# Side-chain changes in a minibinder against a DUF1934 protein

A tyrosine on a loop, near strands bearing both aliphatic and charged side chains, marked the site studied on this DUF1934 domain-containing protein from Bacillota. The binder was a helical protein of 69 residues. All structures and outcomes came from computational prediction, and binding was never measured.

Target sequence: MSGFYFCKQGHLRNFCLSLDNSLSLHIIQEKKGGDMNEVRRIDLTVKQTELETGVTQIIYQGKALRVKNEVMYSLTYNESKTTEVHLEVYLDHLVLKRTGEALTTLTFNPAKKQTGSLSTTYGVISLDILTEQLRITSSRLRWMYRLNQGDELVGAYVSEWTMEETE

Starting binder: MTEEEKKKQEEYFELKYKRLIKIADRLLKDKNLSPEERKEAHNRLLSILVDRLMQSKEGREYFESVKNQ

This is the structural model for those sequences.
Amino acid sequence: MSGFYFCKQGHLRNFCLSLDNSLSLHIIQEKKGGDMNEVRRIDLTVKQTELETGVTQIIYQGKALRVKNEVMYSLTYNESKTTEVHLEVYLDHLVLKRTGEALTTLTFNPAKKQTGSLSTTYGVISLDILTEQLRITSSRLRWMYRLNQGDELVGAYVSEWTMEETE
Amino acid sequence: MTEEEKKKQEEYFELKYKRLIKIADRLLKDKNLSPEERKEAHNRLLSILVDRLMQSKEGREYFESVKNQ
Repeated sequence: MSGFYFCKQGHLRNFCLSLDNSLSLHIIQEKKGGDMNEVRRIDLTVKQTELETGVTQIIYQGKALRVKNEVMYSLTYNESKTTEVHLEVYLDHLVLKRTGEALTTLTFNPAKKQTGSLSTTYGVISLDILTEQLRITSSRLRWMYRLNQGDELVGAYVSEWTMEETE
Repeated sequence: MTEEEKKKQEEYFELKYKRLIKIADRLLKDKNLSPEERKEAHNRLLSILVDRLMQSKEGREYFESVKNQ
């Protein structure tokens, strides 16, 4: 905290902290590869809607670690004892990784269809990812996507991640 | 939940489960497994697919209910 601060431009709000006696925000800067990285714990709510039913569920609600630099930020949390979730947020696409018993890697880009994977001890399943909407703000992520295996629709979803900063 | 909404949800979970069974079958088709090994691999793989691709609590509960039948 003492003397730590950051400024960032892009789809996230730019801000600079003044160094005064009443600092209420603690930001930890971590230098990596010559670029400024900021590490914060945030409150995260992950909701998912299955489009085929319209049913919405809270998938996760708790703390997440946010790491942020000039070009992207990431969010990491443990979904369970066995599953870690890592989301990378870029200006125009997202990369989701879920590790544990299986490795899921999905890229969400509304500009073009992507190929993702689900790697298991029994082999790798390739998934086609069509992203129909993607909205990124400073406190909210919302995107709509469909997953296919070949011509088979696996599922269609809306994911919404709401971030609240804590001290 | 109404009886109509519950029936529609169960029909969706059944449809979704059948999709995942097909995916699991495709992955294991070319494996050289004994009948017992194939059954264990199929059940384990289905659990992974449900966890990664069905994500709803109710869908996972449906899977557990039919898996043990």

Each step was made on the running best and compared with it. Residues belong to the binder unless assigned to the target.

## Helix 1 and the target's strands

Step 1 was Q9V/R19F, both in helix 1. Q9 had grazed target V55, while R19 had formed a salt bridge with target E52, packed against target E152, L153 and V154, and hydrogen-bonded to the backbone of the latter two. The variant was far inferior by the score, with no reliable placement. Phenylalanine can supply neither arginine's charge nor its hydrogen bonds, a plausible cause.

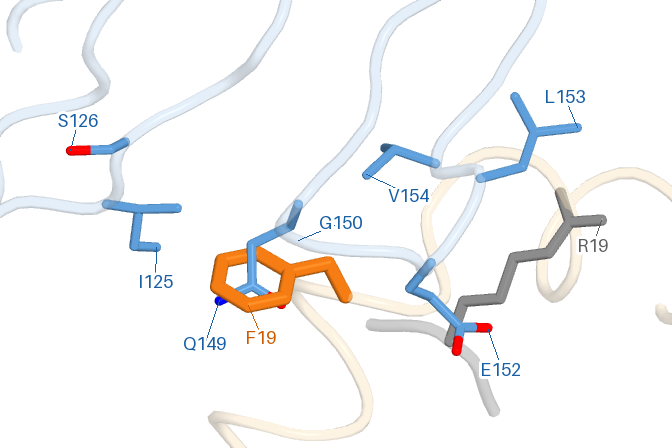
R19F overlaid on the earlier pose near target E152, L153 and V154, with the old side chain gray, the new one orange and target residues blue. Dashes in these pictures mark polar contacts in a single prediction; the discussion ignores those that don't recur across predictions.

Step 2, R19M/D51E, changed the same arginine and a helix 2 aspartate that lay near the like-charged target E79. The result was a much poorer predicted binder that could not be docked confidently. Methionine keeps a long chain but lacks the polar tip, and glutamate may have preserved the repulsion.

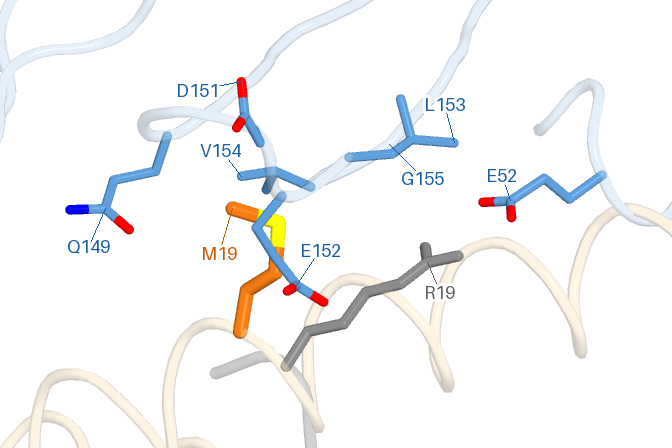
R19M overlaid on the earlier pose beside target E52, L153 and V154.

## The tyrosine loop and the basic patch

In step 3, L27Y/Q55H replaced a helix 1 leucine resting on target Y122, G123 and I125, and a loop glutamine that brushed target Q48, Q57, I59 and R98. This pair was far inferior by the score and gave no dependable pose. A tyrosine ring may have crowded the target loop, although the histidine could also have been responsible.

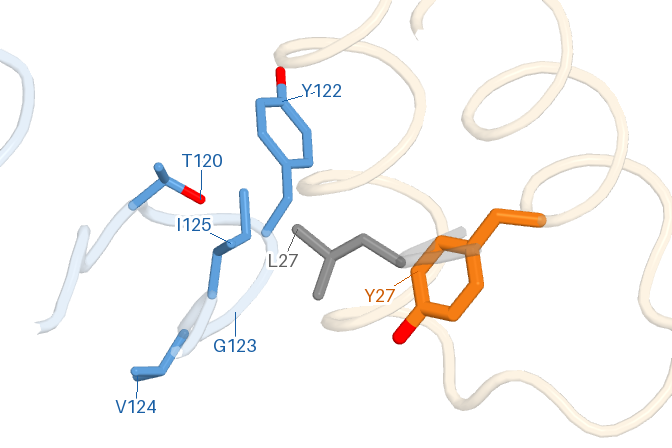
L27Y overlaid on the earlier pose near target Y122, G123 and I125.

Step 4 introduced K16M/R52Q. K16, in helix 1, had packed against target V154 and hydrogen-bonded to target Y157. R52, in helix 2, had touched target A102 and L118 and bonded to the backbone of target T99 and A102, but lay close to the positive target R98. The variant was a better predicted binder and became the running best. Q52 kept the packing and hydrogen-bonded to target R98 and T104, whereas M16 only skimmed the lysine's former partners. Trading repulsion for a hydrogen bond probably helped, though neither change was tested alone.

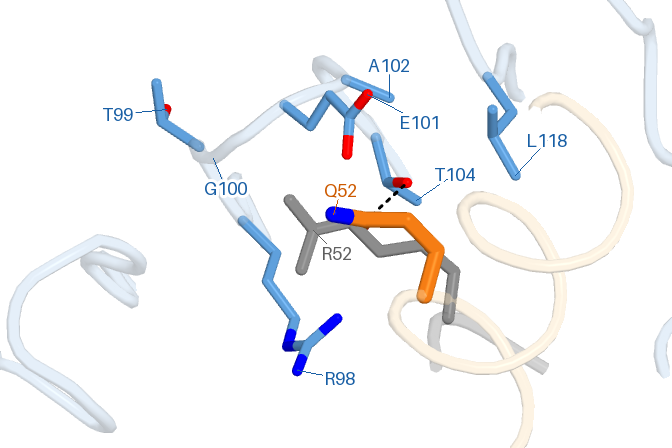
R52Q among target R98, A102, T104 and L118.

L20F/R44Y followed in step 5. L20, in helix 1, had made no consistent contact; R44, in helix 2, had paired with target E101 and leaned on target Y122. The design proved superior by the score, and both changes were carried forward. Y44 lay against target T120 and Y122 and hydrogen-bonded to the backbone of target T121, while F20 just reached target V154. L53 also gained contacts with target L127 and Y157. The added packing may have outweighed the lost salt bridge.

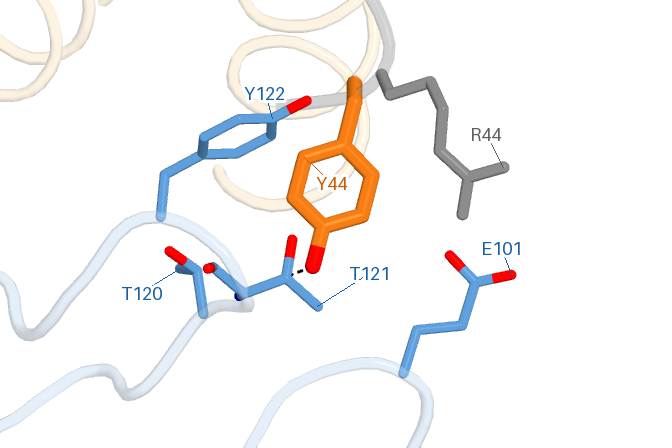
R44Y with target E101, T120, T121 and Y122.

## Contacts along both helices

Step 6, Y12Q/M16Q, altered helix 1, where Y12 had covered target E50, E52 and T53 and M16 had lightly touched target V154 and Y157. A poorer predicted binder resulted. Q16 bonded to the backbone of target V154, but Q12 no longer reached target E50, and L53 lost target L127. The new bond apparently did not make up for the reduced packing.

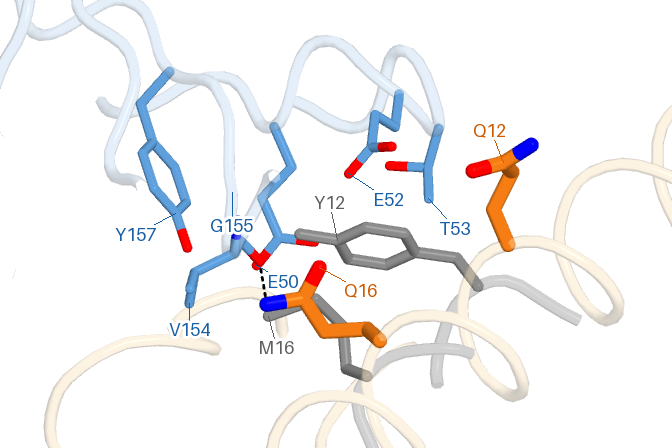
Y12Q and M16Q near target E50, E52, T53 and V154.

In step 7, L27Q/L45Y replaced two leucines flanking target Y122; L27 had also touched target G123 and I125, and L45, in helix 2, target T120. By the score, the variant was inferior. Q27 retained only target I125. Y45 added packing on that residue and a bond to the backbone of target Y122, but Y44 lost its bond to target T121. The larger ring may have disturbed its neighbor's fit.

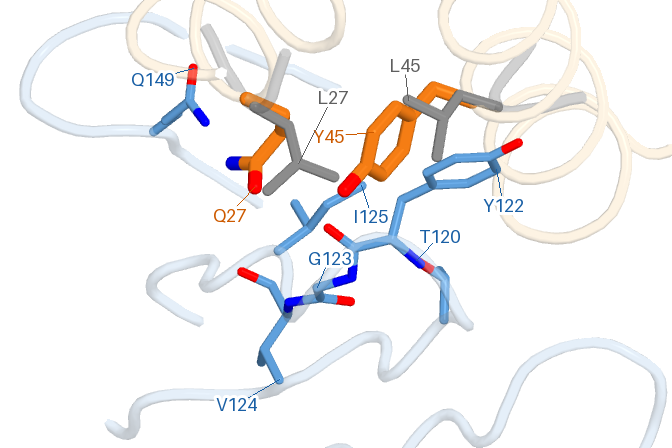
L45Y and L27Q around target T120, Y122 and I125.

Step 8 was Q9I/M54D. Q9 had by then been hydrogen-bonded to target E50, and M54, in helix 2, had bonded through its backbone to target Q48. Predicted binding was about the same, so the running best stayed. I9 packed against target V55 instead, and D54 kept the backbone bond, which needs no particular side chain.

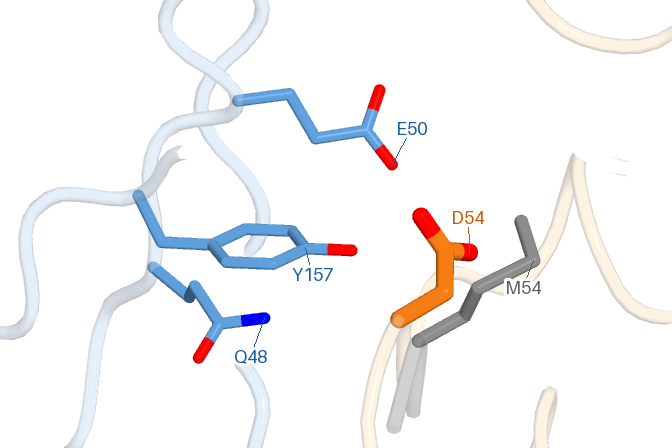
M54D near target Q48, E50 and Y157.

Step 9, R19S/F20Y, changed the arginine linking target E52 to target L153 and V154, along with the phenylalanine that grazed target V154. The variant was a far poorer predicted binder, without a trustworthy pose. Serine is uncharged and probably too short to span those partners, although the hydroxyl added at position 20 may have contributed.

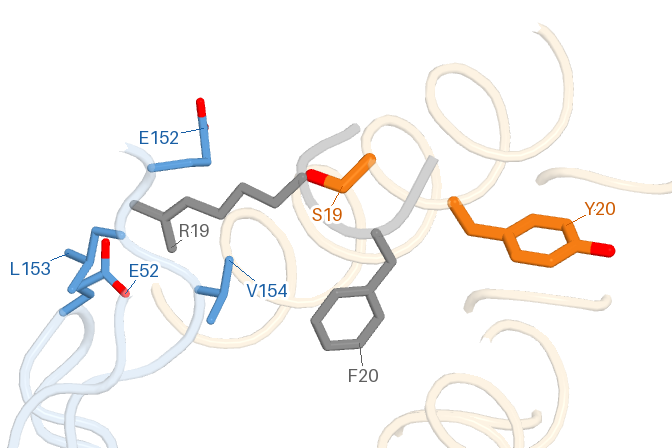
R19S and F20Y overlaid on the earlier pose near target E52, L153 and V154.

## The end of helix 2 and the adjoining loop

Q55P/S56T, in step 10, modified the loop after helix 2. Q55 had packed against target I59 and R98 and hydrogen-bonded to the latter; S56 had skimmed target Q57. The pair was comparable by the score and was not kept. P55 still touched target R98, T56 bonded to target Q57, and R60 gained a salt bridge with target E79. These gains seemingly offset the lost hydrogen bonds.

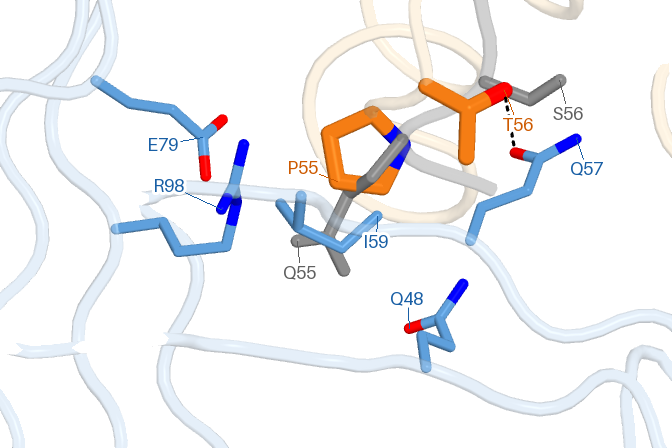
Q55P and S56T beside target Q57, I59 and R98.

Step 11 made L49I/D51N in helix 2. L49 had lightly touched target L118 and I125, and the backbone of D51 had bonded to target R98. The design was markedly inferior by the score. I49 had no consistent contact, N51 only brushed target E101, and R19, Y44 and I48 each lost an interaction. Isoleucine, branched next to the backbone, suits helices less well than leucine, but the local contacts did not fully explain so large a drop.

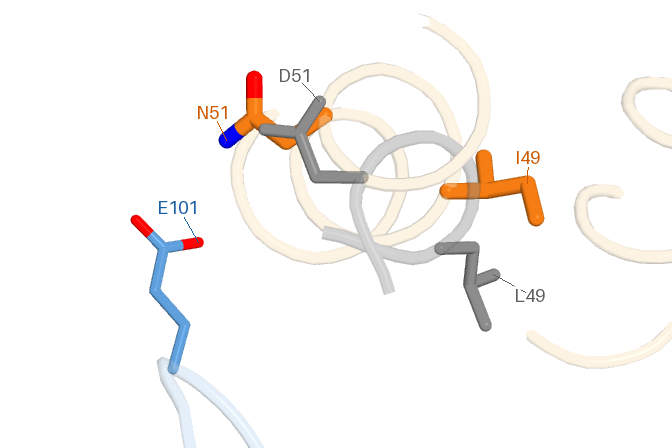
D51N and L49I near target E101, with the old binder overlaid on the new pose.

Step 12 was L33V/L53V. L33, in the loop after helix 1, had grazed target Y122; L53, in helix 2, had packed against target L118 and L127 and bonded through its backbone to target Y157. This gave a much poorer predicted binder. The pose shifted, and neither valine held a contact. Valine was probably too short to reach the two target leucines.

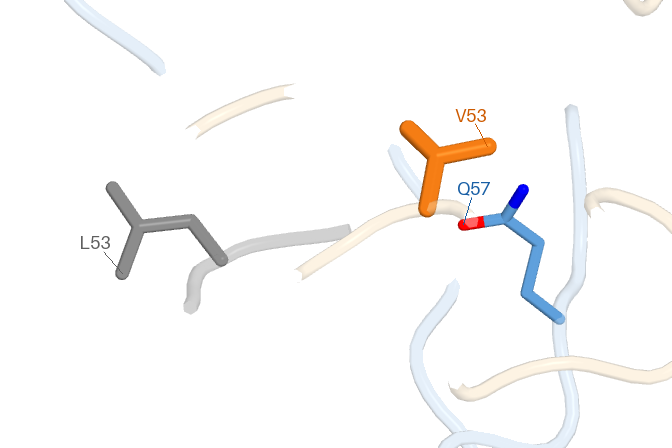
L53V with target Q57, the old binder overlaid on the new pose.

In step 13, K8N/Q52W replaced a helix 1 lysine resting on target T53 and the glutamine that bonded to target R98 and T104 and touched target L118. The variant was inferior by the score. N8 lost its contact, while W52 spread across target R98, the G100–A102 stretch and L118, still bonding to target T104. However, R19 lost its salt bridge, suggesting that the bulky ring gained surface at the expense of helix 1.

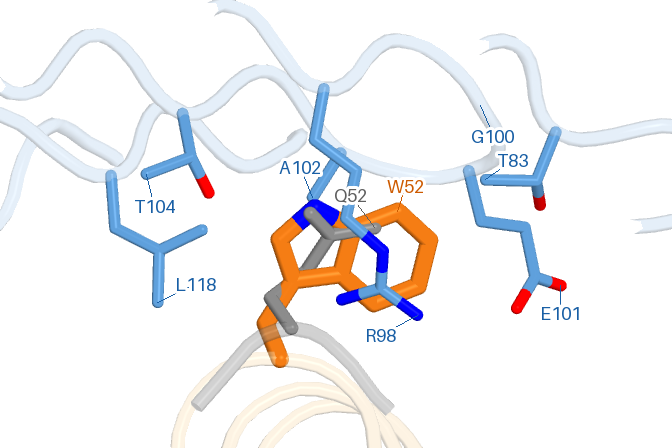
Q52W against target R98, E101, A102, T104 and L118.

Step 14, K8E/Q52S, changed the same two residues, with the same starting contacts. The variant was an equivalent predicted binder and was not adopted. E8 made no lasting contact, and S52 kept only the bond to target T104. A small polar residue thus appeared sufficient at position 52, and the bond to target R98 dispensable.

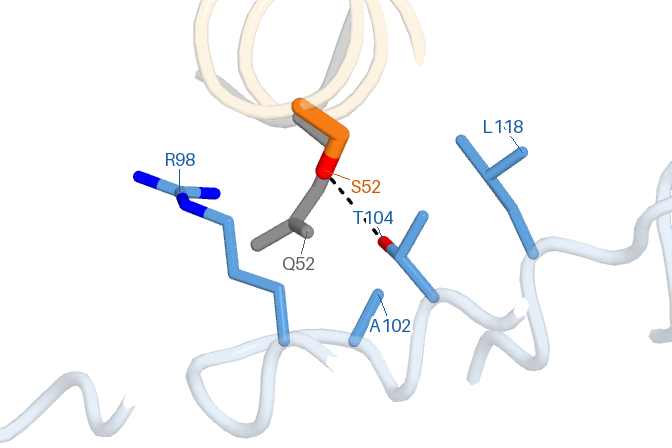
Q52S near target R98, T104 and L118.

## Helix 1 and its neighbors

Step 15 combined R19V/R26K in helix 1. R19 had bridged target E52 and the L153–V154 segment, and R26 had hydrogen-bonded to target Q149. Far inferior by the score, the variant had no credible pose. Lysine can still donate a hydrogen bond, so the short, nonpolar valine was the likelier cause.

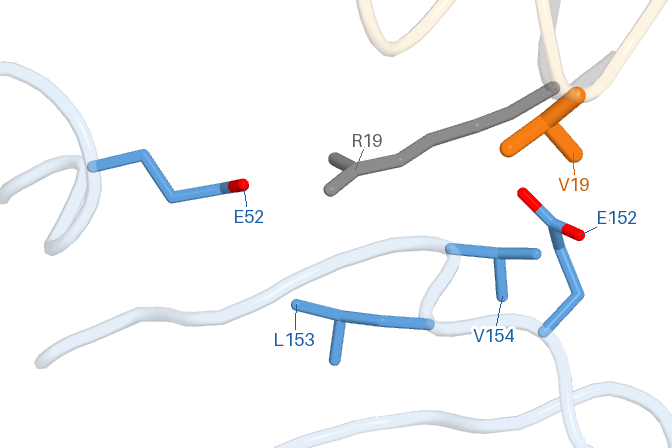
R19V overlaid on the earlier pose near target E52, L153 and V154.

L27Q/Y44R, in step 16, replaced the leucine on target Y122, G123 and I125 and the tyrosine on target T120–Y122. The design was neither superior nor inferior by the score, and the running best remained. Q27 touched target I125 and bonded to the backbone of target Y122, while R44 restored the salt bridge with target E101. The loop evidently accepted polar partners too, which cautioned against crediting step 5 to Y44 alone or blaming step 7 on Q27 alone.

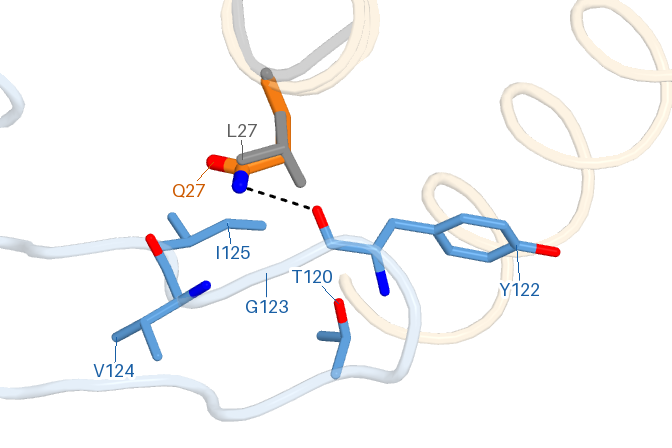
L27Q beside target Y122, G123 and I125.

Step 17 was K8E/L28E, at helix 1 residues that had packed against target T53 and Y122, respectively. The outcome was a far poorer predicted binder whose placement was uncertain. Because K8E had been tolerated in step 14, suspicion fell on L28E, which put a charge in place of a nonpolar partner for the target's ring.

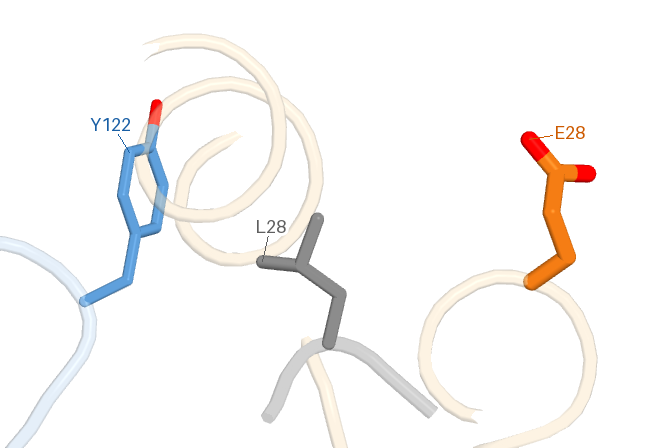
L28E overlaid on the earlier pose next to target Y122.

## The two ends of the interface

In step 18, Y12N/L53P replaced the tyrosine covering target E50, E52 and T53 and the leucine contacting target L118, L127 and Y157. By the score, this was greatly inferior. N12 kept only target T53, P53 lay against target L96 and R98 instead, and Q52 lost both hydrogen bonds. Proline may have distorted helix 2, compounding the loss of the aromatic ring.

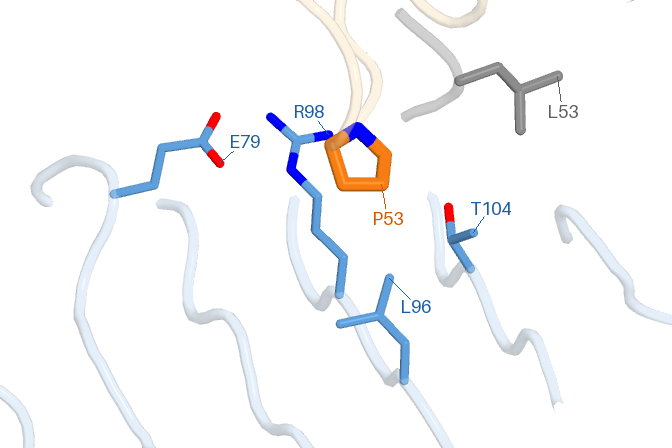
L53P near target L96, R98 and T104, with the old binder overlaid on the new pose.

Step 19, R19Y/L53I, changed the arginine paired with target E52 and the leucine seated on target L118 and L127. The variant was a much poorer predicted binder and could not be placed reliably. Tyrosine lacks arginine's charge and isoleucine branches differently from leucine, so either could have spoiled the fit.

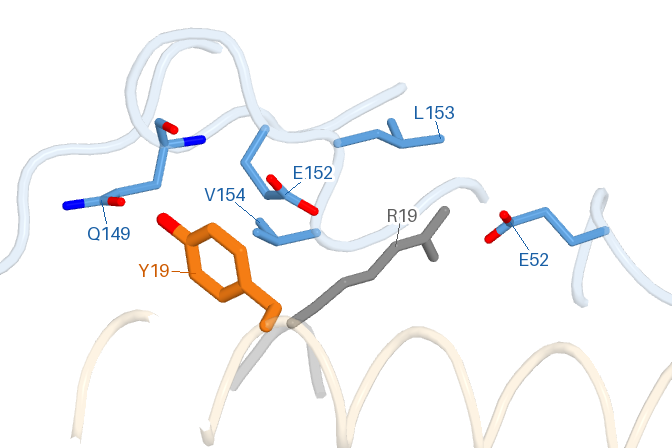
R19Y overlaid on the earlier pose near target E52, L153 and V154.

## The interface as a whole

The overall best was the step 5 design, carrying K16M/L20F/R44Y/R52Q. It was a far better predicted binder than the start, and its interface was modelled with confidence.

Final binder: MTEEEKKKQEEYFELMYKRFIKIADRLLKDKNLSPEERKEAHNYLLSILVDQLMQSKEGREYFESVKNQ

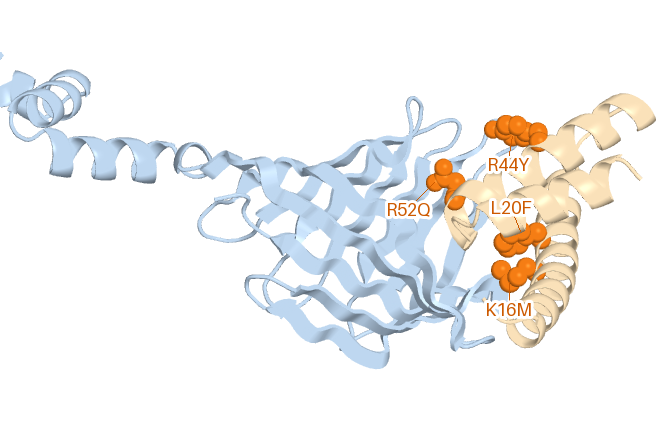
The final complex, with the target pale blue, the binder pale orange and side chains that differ from the start as orange spheres.

Because changes came in pairs, preferences at single positions remained inferences. The predictions most consistently favored arginine at position 19, joining target E52 to the backbone near target L153, and leucine at 53, against target L118 and L127. Every variant replacing either was far inferior by the score. Around target Y122 they favored leucines at 28 and 45, with either L27/Y44 or Q27/R44, and they preferred tyrosine at 12 over smaller amides. Position 52, facing target R98 and T104, appeared to need a modest, neutral hydrogen-bonding side chain. Positions 8, 9 and 54–56 tolerated some variation.

The predictions argued against positive charge or great bulk at 52, an acid at 28, tyrosine at 27 or 45, and, less clearly, altering L49 or D51. Extra contacts were not enough where they came at the cost of existing ones.